# A minibinder against a plasmid maintenance system killer

A phenylalanine, set beside a proline in a loop, is the landmark of this site on the plasmid maintenance system killer protein from Bacteroidota. The helices nearby mix nonpolar side chains with several aspartates.

Target sequence: MIVSFKHKGLQEYWERGIASKLPADQRNKIRLVLDTLHDVNFLPQDLLPFKNWRVHQLSGNYEGYWSVTVKENWRIIFRFENGNILNLNFLDYH

Starting minibinder, 92 residues: SREELLGRIRRLAIRLIIAIARAMLKFTLPPESPFGQMREVAFKYLGGEDVTIKDVIKAARDVRRAPQPPSPEFERVDELADQLIEALERAQ

This is the structural model for those sequences.
């Protein structure tokens, strides 16, 4: 389940339904990703059906994070611990 | 409200995709089976592709009619398919 956020726009959307800090052209995809992450129990297995999401673990400065592609270089990243989605962030990753 | 109903439909479709993927892996189901077809139809619906409510209902009913052994995986699939059909019928 989703527990915590680093990105205020994602948090506002998830908790209050307010999407104003999210790019308009990406809102539908961000909604789909967050709704899916809330129901995940096993990674990467539960996300493998979503082929274009390119789910994978990160390294370096983001060691311990998972990544899902929203559009182009835009990612939703998060930590996953015991079924919980933590530190959700939305950023442009090159 | 209609917004709440559509939100429930999206969550059910997501849960069904995940449940089907688990069942297909455990029982080695082919992608052309009713389970693989349901997964594709649900993914297209969630992606906003040209898939109607009636198409999604038909695919979910085909899953319910498919022969399957008793298992927690298929019980979960059946539960979600039934809930999705009910919600989609209310949205028509």
């Amino acid at each position: 389940m989703i527990v915590s956020f680093k990105h205020k726009g994602l948090q506002e959307y998830w908790e209050r339904g307010i999407a104003s800090k999210l790019p308009a052209d990406q809102r539908n995809k961000i909604r789909l990703v967050l709704d899916t992450l809330h129901d995940v129990n096993f990674l990467p297995q539960d996300l493998l059906p979503f082929k274009n999401w390119r789910v994978h673990q990160l390294s370096g400065n983001y060691e311990g994070y998972w990544s899902v592609t929203v559009k182009e270089n835009w990612r939703i990243i998060f930590r996953f611990e015991n079924g919980n989605i933590l530190n959700l962030n939305f950023l442009d990753y090159h | 409200s209609r917004e709440e109903l559509l939100g429930r439909i999206r969550r059910l479709a997501i849960r069904l995709i995940i449940a089907i993927a688990r069942a297909m892996l455990k029982f080695t189901l082919p992608p052309e089976s009713p389970f693989g077809q349901m997964r594709e139809v649900a993914f297209k619906y969630l992606g906003g592709e040209d898939v109607t409510i009636k198409d999604v209902i038909k695919a979910a009913r085909d899953v319910r009619r498919a022969p399957q052994p008793p298992s927690p995986e298929f019980e979960r699939v059946d539960e979600l398919a039934d809930q999705l059909i009910e919600a989609l019928e209310r949205a028509q």

All structures and binding effects here come from a computer model's assessment of the interface, and none has been measured.

In the starting model, the binder's first helix lies across the site. Its R10, R15 and R22 form salt bridges with target D35, D39 and D46, with binder I14, I17, I18 and A21 among them. Binder I17 and, from the second helix, F43 both meet the landmark, target F50. Each trial modifies the incumbent, the best design so far, and is compared with it.

Trial 1. I18T replaces a first-helix isoleucine that rests against target D46. Predicted binding is far weaker, and the model cannot place the binder reliably. Threonine keeps the branched shape but is smaller and more polar, so lost nonpolar packing is a likely cause.

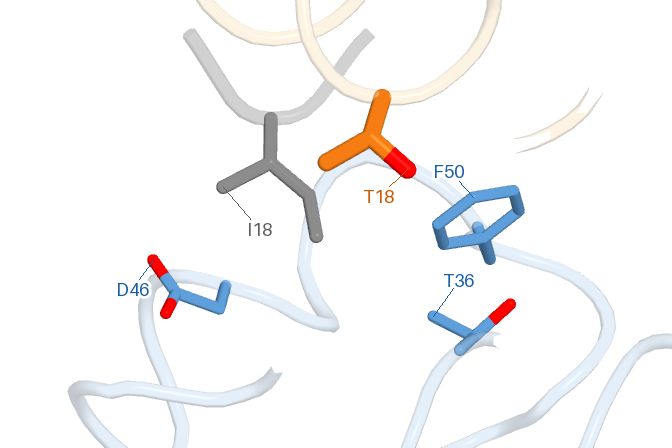
I18T near target T36, D46 and F50, with the old side chain in gray, the new one in orange and target residues in blue. These views use one predicted model apiece and draw its polar contacts as dashes; the text counts only contacts that most of the models share.

Trial 2. I14F puts an aromatic ring on the first helix, where isoleucine nestles against target L32, D35 and T36. Predicted affinity falls sharply. No dependable bound arrangement emerges, perhaps because the ring does not fit the space isoleucine fills.

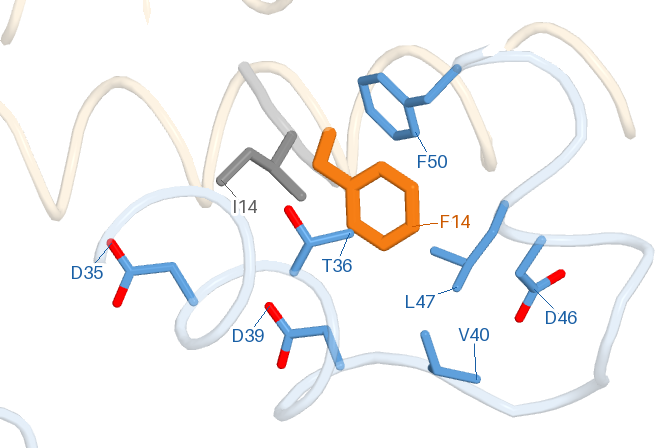
I14F amid target residues including D35, T36, D39 and F50.

Trial 3. R39W and F43L alter the second helix together, where R39 grazes target P49 and F43 lies against target F50. The pair is predicted to bind more tightly and becomes the incumbent. W39 now settles on P49, L43 keeps the F50 contact, and binder I18 gains contact with target D39. A better fit around the loop is plausible, though this trial cannot divide the credit.

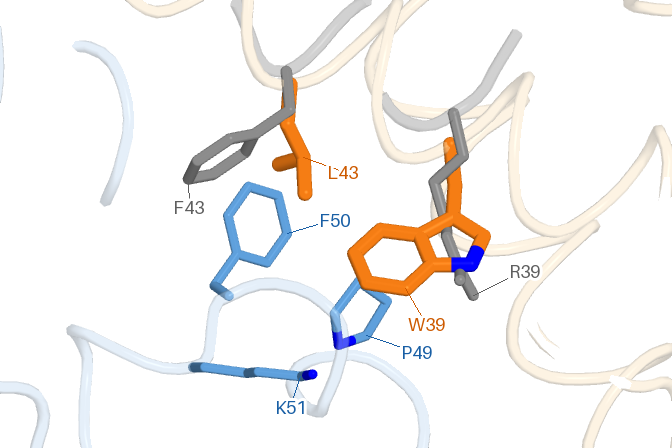
R39W and F43L beside target P49, F50 and K51.

Trial 4. I14H brings histidine to the spot where isoleucine meets target L32, D35 and T36. The variant is predicted to bind much more weakly, and its placement is too uncertain to read contacts from. Both a polar and a nonpolar ring have now fared badly here, suggesting that isoleucine's shape matters.

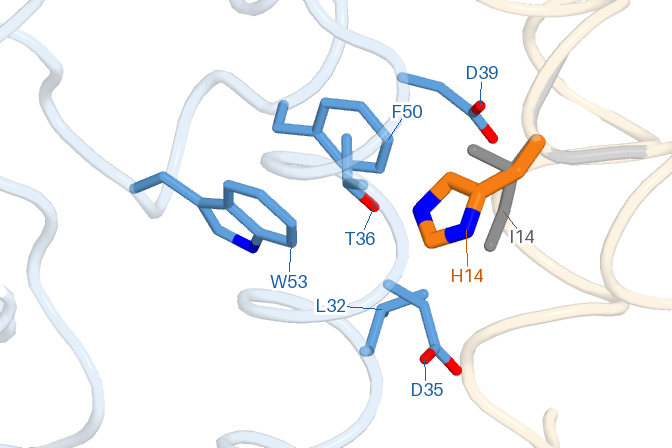
I14H, laid onto the earlier design's pose, near target L32, D35 and T36.

Trial 5. A21N gives an amide to a first-helix position whose alanine touches target P49. Predicted affinity rises sharply, and the change joins the incumbent. N21 keeps the P49 contact and adds a hydrogen bond to the backbone of target Q45, which probably helps anchor this part of the helix.

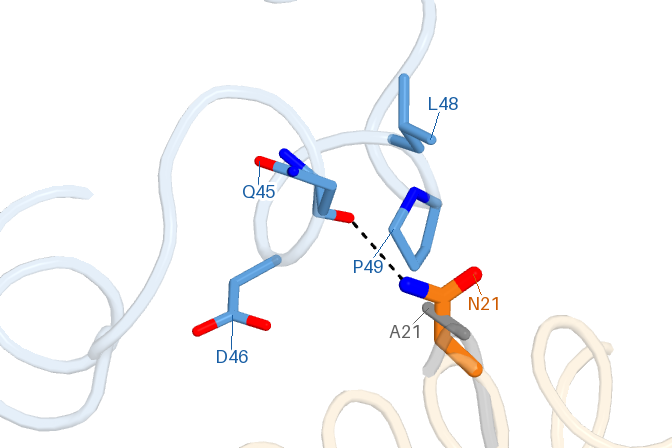
A21N with target Q45, D46, L48 and P49.

Trial 6. R15N swaps out a first-helix arginine that lies against target D39 and forms a salt bridge with it. The change is computed to be unfavorable. N15 still touches D39 and hydrogen bonds to it, while binder R11 takes up a salt bridge there. These apparently do not make up for a positive charge at position 15.

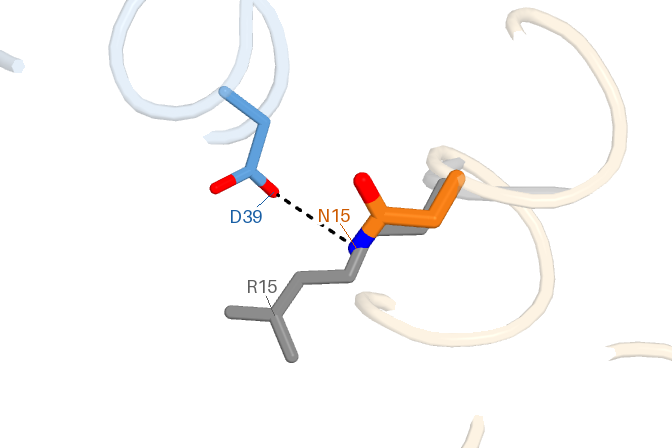
R15N next to target D39.

Trial 7. L43M exchanges the second-helix leucine on target F50 for a longer, flexible side chain. Predicted binding is much weaker. M43 still reaches F50, but binder I17 no longer does, so methionine may disturb the way the two helices share that ring.

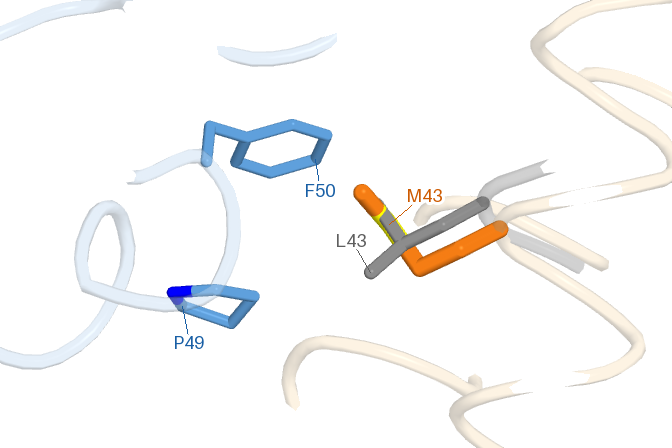
L43M beside target P49 and F50.

Trial 8. T28G removes the side chain from a binder loop residue that has no lasting contact with the target. Predicted affinity is about the same, and the incumbent keeps T28. Glycine makes no consistent contact either, which likely explains the indifference.

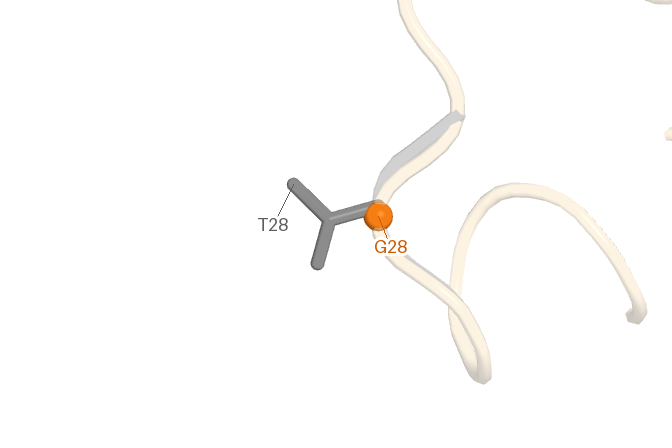
T28G, with no target residue close enough to be drawn.

Trial 9. W39Y trades the second-helix tryptophan on target P49 for a smaller aromatic. Predicted binding is essentially unchanged, so W39 stays. Tyrosine also rests on the proline and seems to do an equivalent job.

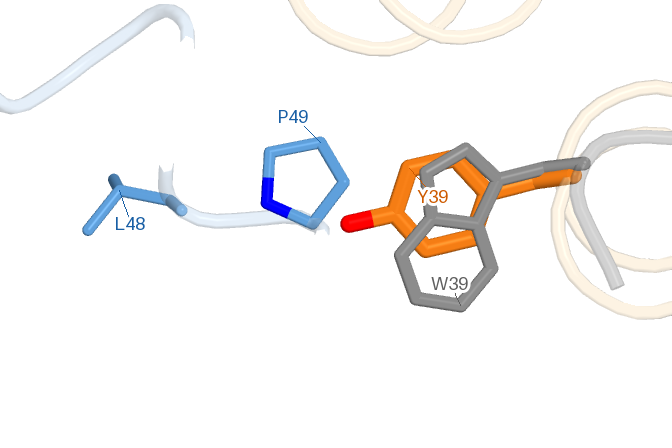
W39Y near target L48 and P49.

Trial 10. L43F restores the starting phenylalanine where leucine contacts target F50. The change is computed to be strongly unfavorable. F43 still meets F50, but binder I18 loses target D39, the contact it gained in trial 3. This isolates a preference for leucine in the current design, possibly because the bulkier ring shifts how the first helix sits.

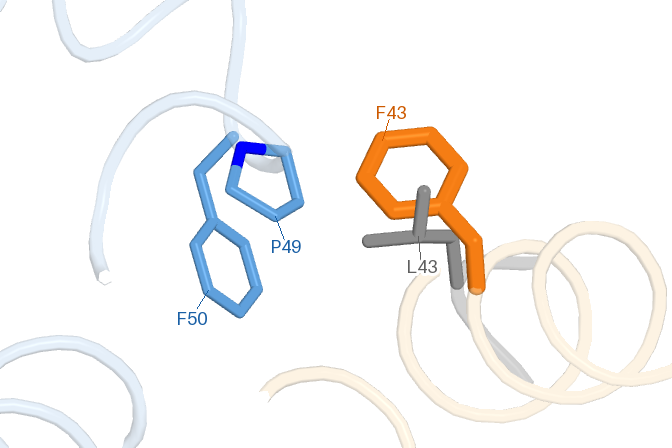
L43F with target P49 and F50.

Trial 11. I18F enlarges the first-helix residue lying against target D39 and D46. The variant is predicted to bind worse. F18 keeps both neighbors and also reaches target T36 and V40, but touching more residues need not mean fitting better, and the ring may crowd the interface.

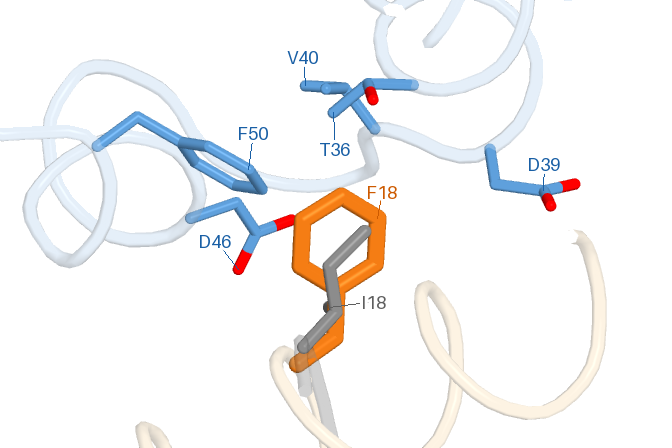
I18F among target T36, D39, V40, D46 and F50.

Trial 12. I18V and W39F shrink two binder residues, the isoleucine against target D39 and D46 and the tryptophan on target P49. Predicted affinity falls steeply. V18 retains only D46, F39 stays on P49, and binder I17 loses target F50. Valine may be too short, and the tolerance for tyrosine at binder position 39 makes it the likelier culprit, but neither change is tested alone.

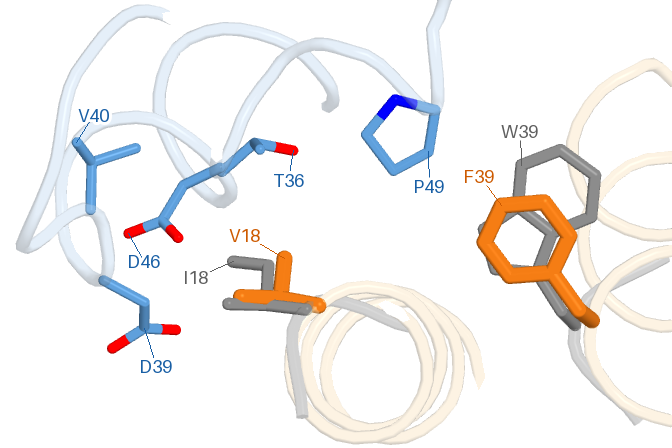
I18V and W39F with target T36, D39, V40, D46 and P49.

Trial 13. N21R puts a long, charged side chain in place of the asparagine that touches target P49 and bonds to the backbone of target Q45. The design is predicted to bind far more weakly. R21 keeps P49 but lacks the hydrogen bond, and binder I17 comes away from target F50. Both losses probably contribute.

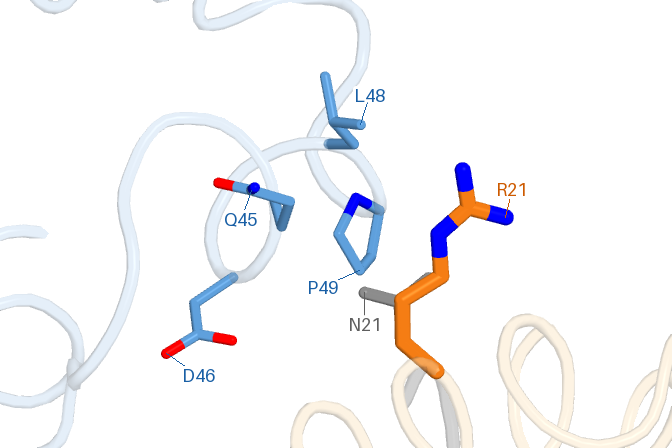
N21R near target Q45, D46, L48 and P49.

Trial 14. R22E reverses the charge of a first-helix residue that leans on target F42 and forms a salt bridge with target D46. Predicted binding is weaker. E22 touches both, but now holds a negative charge close to the aspartate, presumably turning attraction into repulsion.

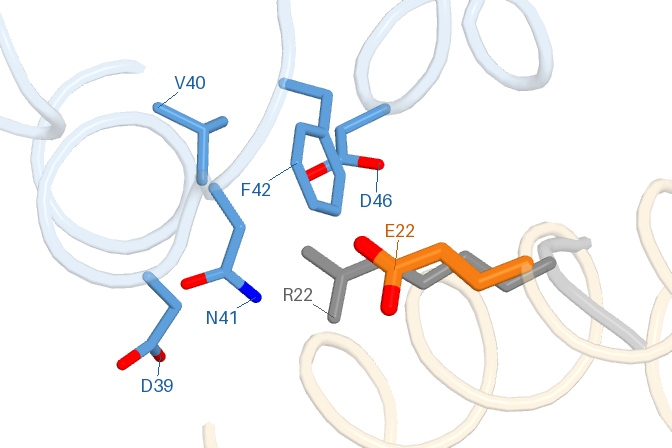
R22E with target residues including F42 and D46.

Trial 15. L46M substitutes methionine for a second-helix leucine in contact with target L32. The change is computed to be about neutral and is not kept. M46 meets the same residue, suggesting that either nonpolar side chain will serve.

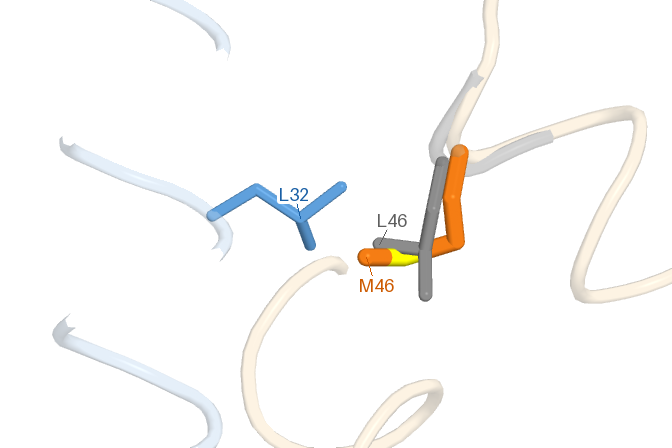
L46M beside target L32.

Trial 16. W39I replaces the binder tryptophan on target P49 with a compact, branched side chain. The variant is predicted to bind far more tightly and becomes the incumbent. I39 only brushes P49, so the contacts do not explain the gain.

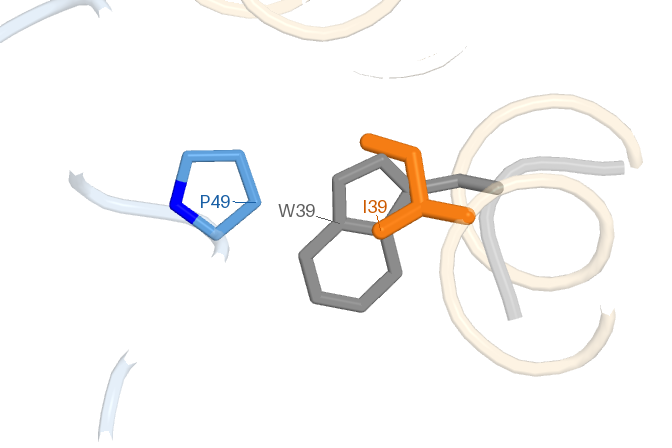
W39I next to target P49.

Trial 17. R15Q and N21W change two first-helix residues, the arginine paired with target D39 and the asparagine that meets target P49 and the Q45 backbone. Predicted affinity falls. Q15 scarcely reaches D39, while W21 keeps the backbone hydrogen bond and lies against target Q45, L48 and P49. The missing salt bridge is a plausible cause, as in trial 6, but the two effects cannot be separated.

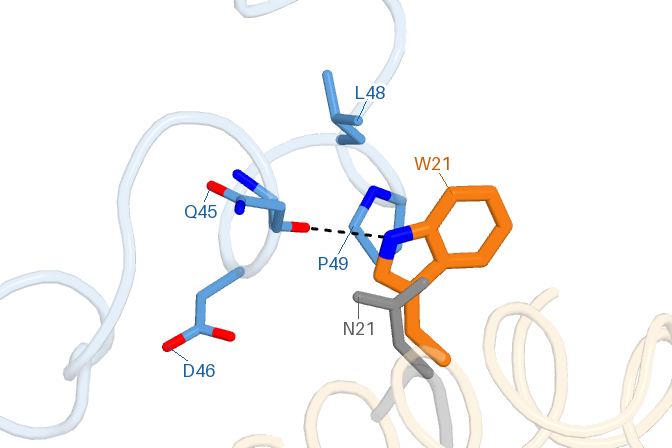
N21W with target Q45, D46, L48 and P49.

The best design overall is the incumbent from trial 16. It differs from the start by A21N, R39I and F43L, is predicted to bind far better, and has a confidently modelled interface.

Final sequence: SREELLGRIRRLAIRLIIAINRAMLKFTLPPESPFGQMIEVALKYLGGEDVTIKDVIKAARDVRRAPQPPSPEFERVDELADQLIEALERAQ

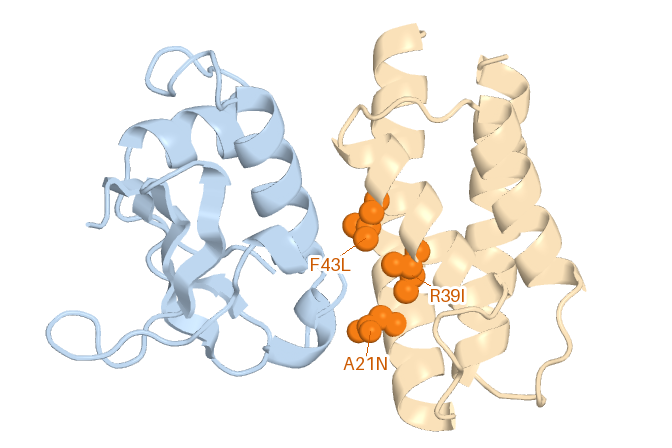
The whole final complex, with the target in pale blue, the binder in pale orange and side chains that differ from the start as orange spheres.

So what does this target want from a binder? The predictions favor a helix that combines arginines with a stripe of isoleucines. Binder R10, R15 and R22 pair with target D35, D39 and D46, although R10 also sits near the like charge of target R31 and is never varied. Binder I14 fits against target L32, D35 and T36, and I18 against target D39 and D46. At binder position 21 the favored residue is asparagine, which touches target P49 while hydrogen bonding to the Q45 backbone.

Around target F50, the predictions favor leucine at binder position 43 alongside I17, and every variant that specifically loses the I17 contact with F50 is predicted to bind far worse. Isoleucine is the best of the residues tried at binder position 39, despite making little contact. Binder position 46 accepts leucine or methionine against target L32, and loop position 28 tolerates glycine.

The models argue against rings at binder positions 14 and 18, smaller side chains at 18, methionine or phenylalanine at 43, arginine at 21, a neutral residue at 15 and a negative charge at 22.